# Interface substitutions in a minibinder against a Granulibacter bethesdensis cytosolic protein

The surface covered by the binder was a largely helical face of a cytosolic protein from Granulibacter bethesdensis. It combined a hydrophobic patch rich in leucine and alanine with a row of acidic side chains and a tryptophan in an adjoining loop.

Target sequence: MGARIMSEDAARSATIDLIEQTLRFLQQEHAGMLQDLLVPGESIPLLTLGEASALSEYEIAIADLDAAIAELRQWGRA

Starting sequence of the 82-residue minibinder: SKEQARVLRLLIRVLKRLRKIGGGNEEPRANLIGEAYRMLKNSDDSSEEMIEIAEELLKIAEEDGNPRAEDIKELIKERRKR

The two are predicted to dock like this:
Amino acid sequence: MGARIMSEDAARSATIDLIEQTLRFLQQEHAGMLQDLLVPGESIPLLTLGEASALSEYEIAIADLDAAIAELRQWGRA
Amino acid sequence: SKEQARVLRLLIRVLKRLRKIGGGNEEPRANLIGEAYRMLKNSDDSSEEMIEIAEELLKIAEEDGNPRAEDIKELIKERRKR
């Protein structure tokens, strides 16, 4: 009985919260990586192909997590 | 449900990309694997689509050495017996 009260809506909200935590983690890692790669006095970092690829993978993962949050929130608003 | 499948596929895509990035992101991967498992378990959905998604998650969990892999394996076995 009580477990049914922590139902689909509560589970959806908890899922969004976890995804947001993961998103914030990835955003922080991405920003830190960029900061580590910047040469003092320059606004554009010099990147190897490997560094550029890693940054791109973070950006795509962040976009996919944003999409998942948006999808879950549409369920709650429909 | 189809809505749950769509979110799960997005999470699987993210997990695959994090593996491509490499080590150092084990905790976010473990968190997402755990959440995907909870969504699968709570869905109570035995459709072929959901089983296929669960199988993809199992492969990811096994490659990561995630202890949730055993739980996912049992879930798939249960859903296929219906």

In the starting model, binder helix 1 ran from target W75 past the acidic E71, D64 and E57, while binder helix 2 lay against target T15, L18, T22 and F25. All structures and binding effects described here came from computation rather than experiment. Each variant was made from and compared with the baseline, the best design at that point.

## 1. E3D

Checked in silico, E3D appeared to leave binding about the same and was not retained. The shorter aspartate in binder helix 1 still rested against target W75, suggesting that this contact did not need the reach of glutamate.

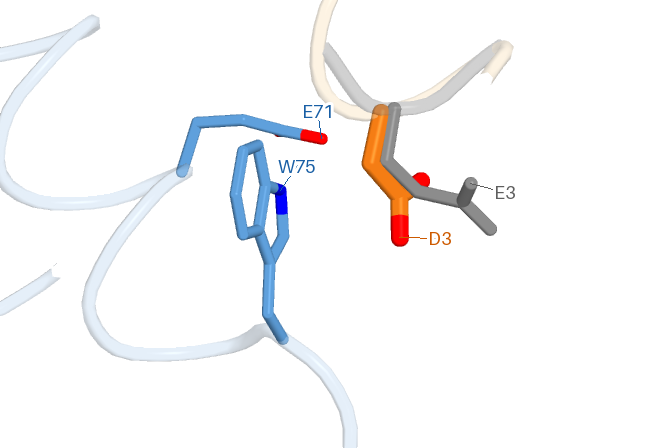
E3D near target E71 and W75, with the old side chain in gray, the new one in orange and target residues in blue. Only one of the repeated predictions is pictured each time, with dashes for its possible hydrogen bonds; the description keeps to bonds found in a majority of the models.

## 2. R17K

With R17K in the binder, affinity was predicted to hold steady, and arginine stayed. Lysine preserved this helix 1 position's salt bridge to target E57 and its contact with target I60. Either long, positively charged side chain apparently suited the site.

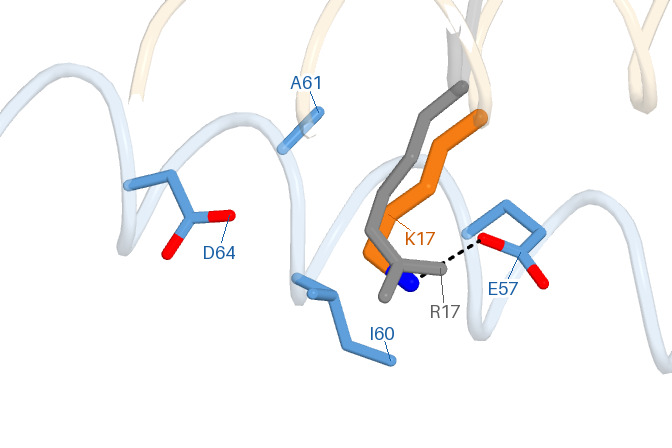
R17K beside target E57, I60, A61 and D64.

## 3. V14G

Bearing V14G, the binder was modelled to bind less strongly, so valine was kept. Valine in helix 1 had nestled against target D64 and L65, whereas glycine only grazed L65. Removing the side chain probably left a gap, and glycine may also have loosened the helix.

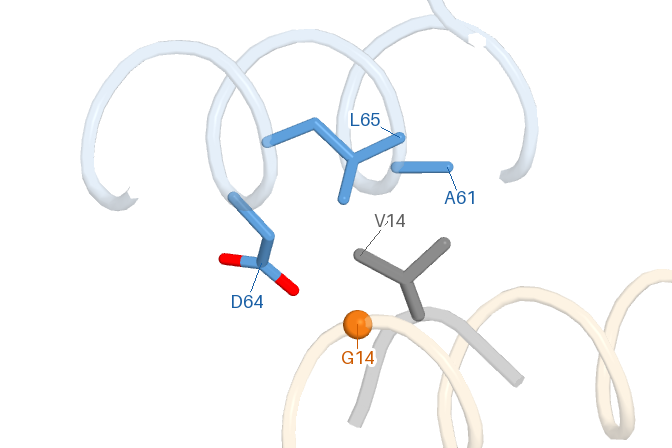
V14G with target A61, D64 and L65.

## 4. R13W

The computed effect of R13W was reduced target engagement, and the baseline stood. Binder R13, in helix 1, had formed a salt bridge with target D64, which neutral tryptophan cannot do. The variant could not be placed reliably, so this explanation remained tentative.

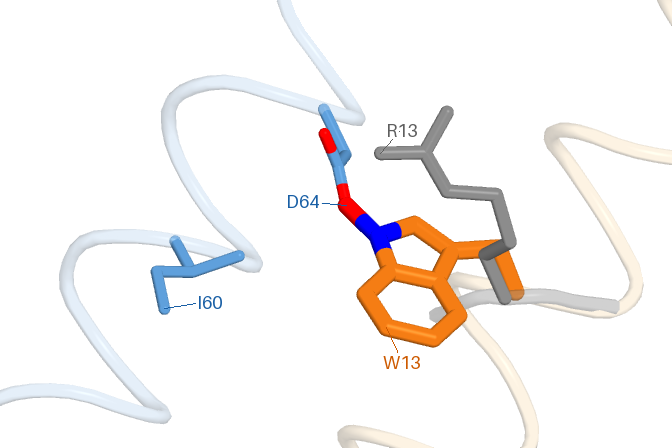
R13W near target I60 and D64.

## 5. L18I/N31F

The L18I/N31F variant showed poorer predicted binding and was dropped. Binder L18 in helix 1 had contacted target L26, while binder N31 in helix 2 only skimmed target L18. Altered branching or added aromatic bulk could have spoiled the fit, but the pose was uncertain and neither substitution was tested alone.

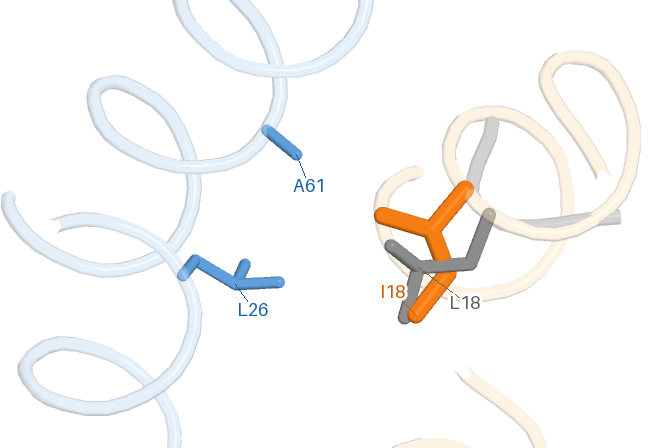
L18I with target L26 and A61, the variant overlaid on the earlier design's pose.

## 6. L32R

Against the target, L32R was predicted to perform far worse than the baseline and was discarded. Leucine in binder helix 2 had sat against target T22. No dependable pose emerged for arginine, although a long, charged side chain would plausibly be costly in this largely nonpolar region.

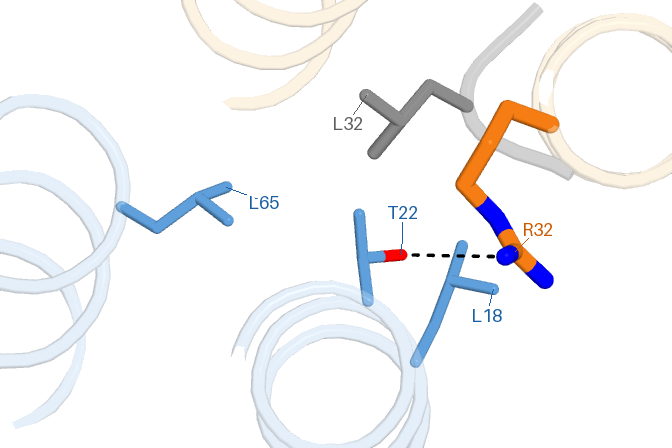
L32R among target L18, T22 and L65.

## 7. L10I

Evaluated in silico, L10I looked like an improvement and became the baseline. Isoleucine in helix 1 kept leucine's contacts with target A67 and A68 and also reached D64. Elsewhere, binder R17 gained a salt bridge to target D64, and binder N25 a hydrogen bond to target Y58. Branching nearer the backbone may have seated the helix better over the small alanines.

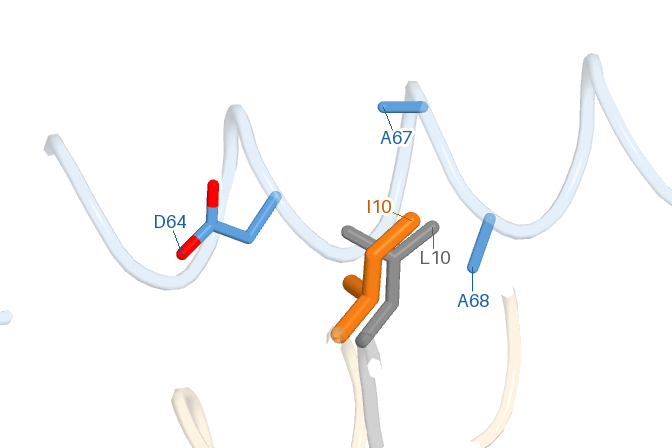
L10I facing target D64, A67 and A68.

## 8. R13W

When the L10I baseline carried R13W, its affinity was predicted to fall, and arginine was retained. Tryptophan lay against target D64 and A68, but the salt bridge to D64 was gone. The binder also shifted, taking its E3 and Q4 off target W75 and bringing E3 near the like-charged target E8. Aromatic packing seemed a poor replacement for the charge pair.

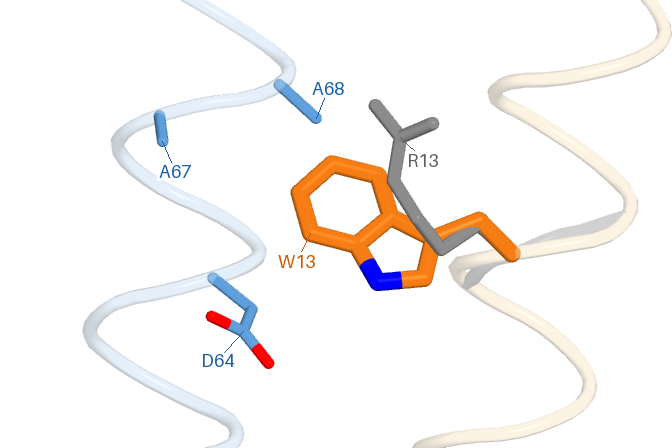
R13W with target D64, A67 and A68, the old binder overlaid on the new pose.

## 9. V14F

Bearing V14F, the binder was expected to bind far less strongly, and the substitution was rejected. Valine had contacted target A61, D64 and L65; phenylalanine left D64 and extended to target T22 and L26. Binder L32 lost its contact with target T22, and binder N25 its hydrogen bond to target Y58. The ring probably crowded the interface, which, together with V14G, suggested a site sized for a small hydrophobic side chain.

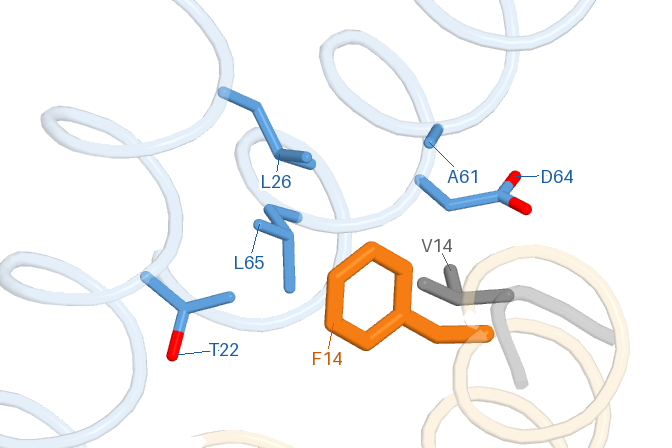
V14F among target T22, L26, A61, D64 and L65.

## 10. E35S

The modelled effect of E35S was weaker engagement, so glutamate remained. From binder helix 2, it had hydrogen-bonded to target T15 and leaned on both T15 and L18. Serine scarcely reached those residues or target I19. Although able to form hydrogen bonds, it was presumably too short here.

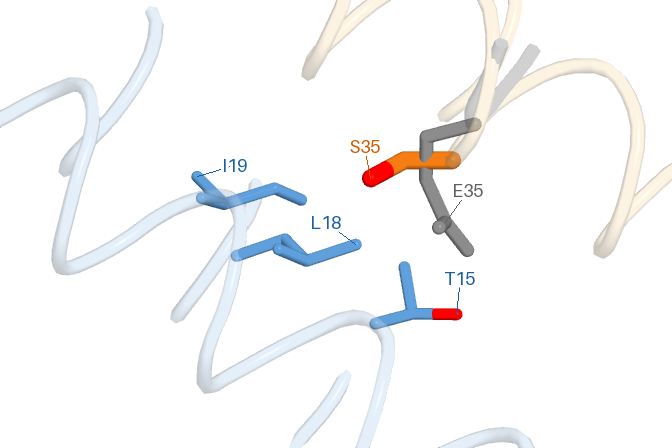
E35S opposite target T15, L18 and I19.

## 11. Q4K/K20R

The Q4K/K20R variant showed better predicted binding, and both helix 1 substitutions joined L10I in the baseline. Binder K4 contacted target W75 as glutamine had. Binder R20 kept the salt bridge to target E57, while packing against E57 passed to binder R17. Added positive charge or arginine's broader charged group may have suited the acidic surface, but neither substitution could be credited separately.

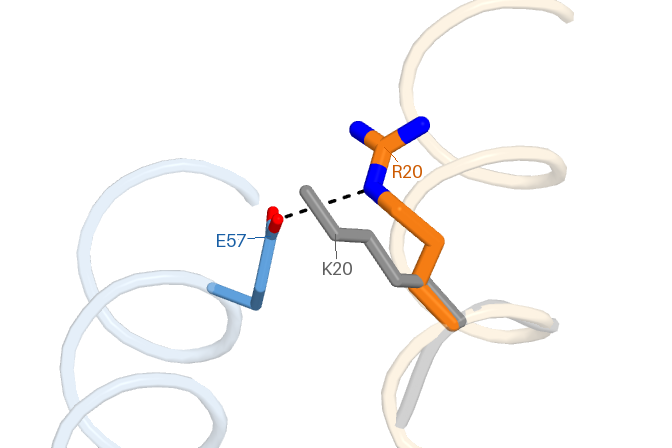
K20R beside target E57.

## 12. N31L/L32N

Against the target, N31L/L32N performed worse than the baseline in the predictions and was set aside. Binder position 31 still touched target L18, while N32 traded leucine's packing against target T22 for a hydrogen bond and also met target L18. The binder moved, and its K4, V7 and I10 lost contact with target W75, E71 and D64, respectively, as other contacts formed. A hydrophobic preference at position 32 would fit both this result and L32R, though N31L may have contributed.

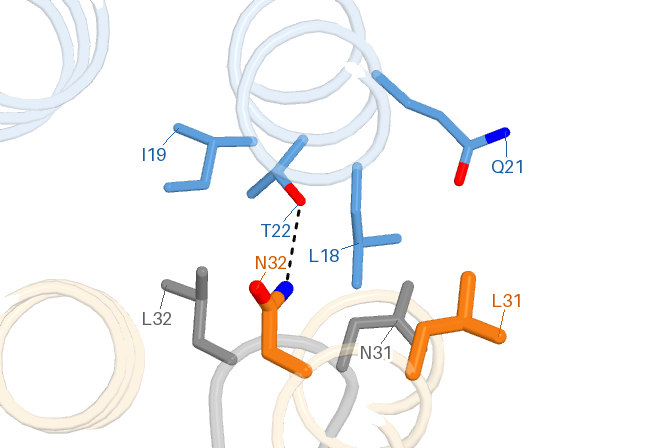
N31L/L32N with target L18, I19, Q21 and T22.

## 13. E3Q

Checked in silico, E3Q made little apparent difference and was not adopted. Glutamine maintained the contact with target W75, implying that a negative charge was dispensable at binder position 3.

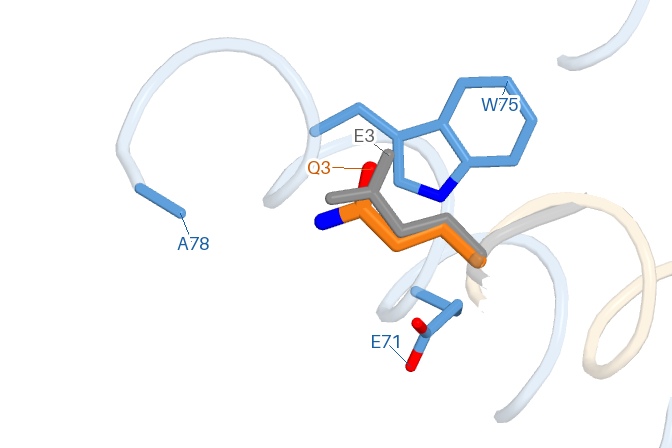
E3Q near target E71, W75 and A78.

## 14. E3A

With E3A in place, affinity was expected to stay level, and the baseline was unchanged. Even alanine touched target W75, and binder R6 gained packing against target E71. Alongside E3D and E3Q, this suggested that neither length nor charge mattered much at position 3 in this pose.

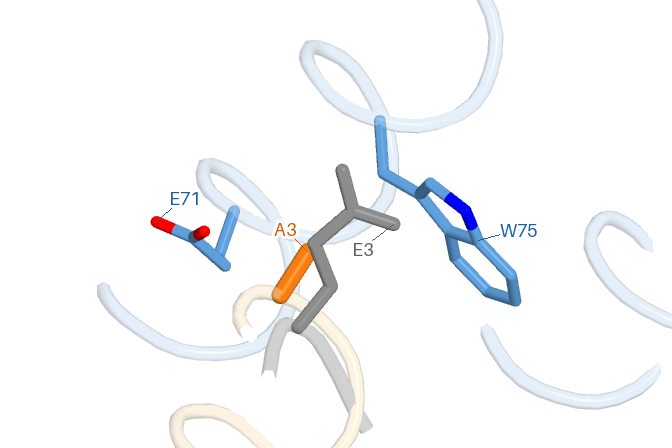
E3A with target E71 and W75.

## 15. N31I

Bearing N31I, the binder had essentially unchanged predicted binding strength, and asparagine stayed. It had rested on target L18, whereas isoleucine only brushed target L18, Q21 and T22. The asparagine contact therefore probably contributed little.

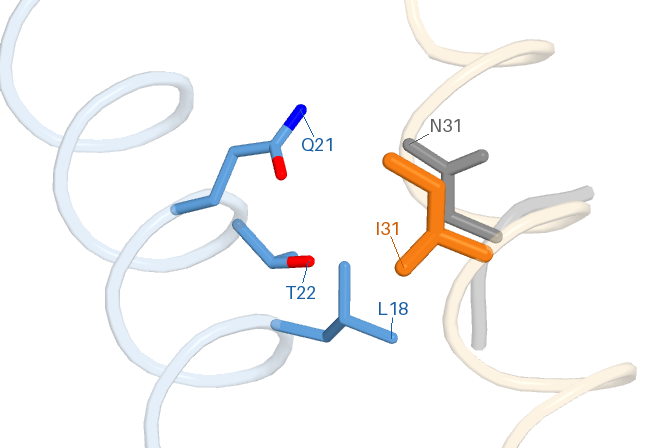
N31I beside target L18, Q21 and T22.

## 16. R6Y

The computed effect of R6Y was improved engagement, and it entered the baseline. Tyrosine in helix 1 replaced a salt bridge to target E71 with packing against E71 and W75. The binder repositioned, its S1 gaining a hydrogen bond to target E8 and its E3 approaching the like-charged target E8 and D9. Binder K4, V7 and I10 lost contact with target W75, E71 and D64, respectively. Aromatic contact with the tryptophan may have outweighed these costs, although the shift left the cause uncertain.

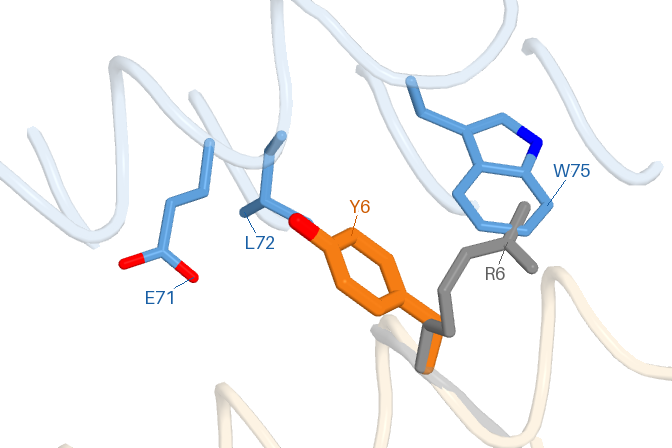
R6Y with target E71, L72 and W75, the old binder overlaid on the new pose.

## The resulting design

The best design overall carried Q4K/R6Y/L10I/K20R. It was predicted to bind far better than the starting design, and its interface was modelled with confidence.

Final sequence: SKEKAYVLRILIRVLKRLRRIGGGNEEPRANLIGEAYRMLKNSDDSSEEMIEIAEELLKIAEEDGNPRAEDIKELIKERRKR

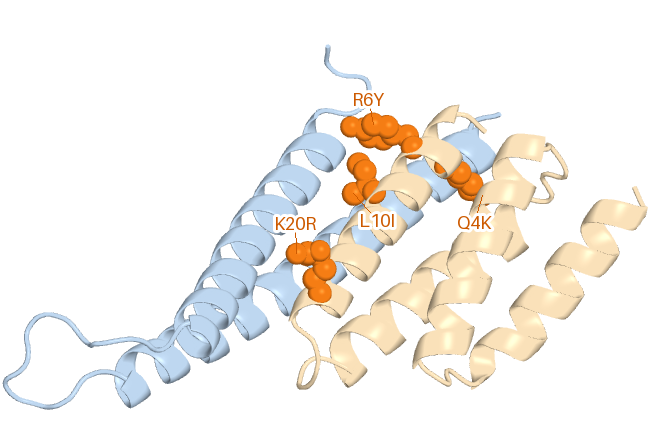
The whole final complex, with the target in pale blue, the binder in pale orange and the Q4K/R6Y/L10I/K20R side chains as orange spheres.

## What the predictions favored

The predictions favored a closely fitted hydrophobic core, with isoleucine at binder position 10 over target A68, valine at 14 against target L65, and leucine at 32 near target L18 and T22. Binder V7, L11, L18, I21 and P28 extended this packing, although none was varied alone. Tyrosine was preferred to arginine at binder position 6, beside target W75, and glutamate to serine at 35, probably for its reach toward target T15 and L18.

Along the acidic row, the favored binder presented long, positive side chains: its R13, R17 and R20 finally paired with target E71, D64 and E57, respectively. Lysine had served about equally well at binder position 17. Binder position 3 accepted aspartate, glutamine and alanine, and position 31 accepted isoleucine, but these tolerances were all seen before the last change of pose.

The predictions argued most strongly against a bulky ring at binder position 14 and arginine at 32. They also disfavored glycine at 14, tryptophan at 13, serine at 35, and the pairs L18I/N31F and N31L/L32N.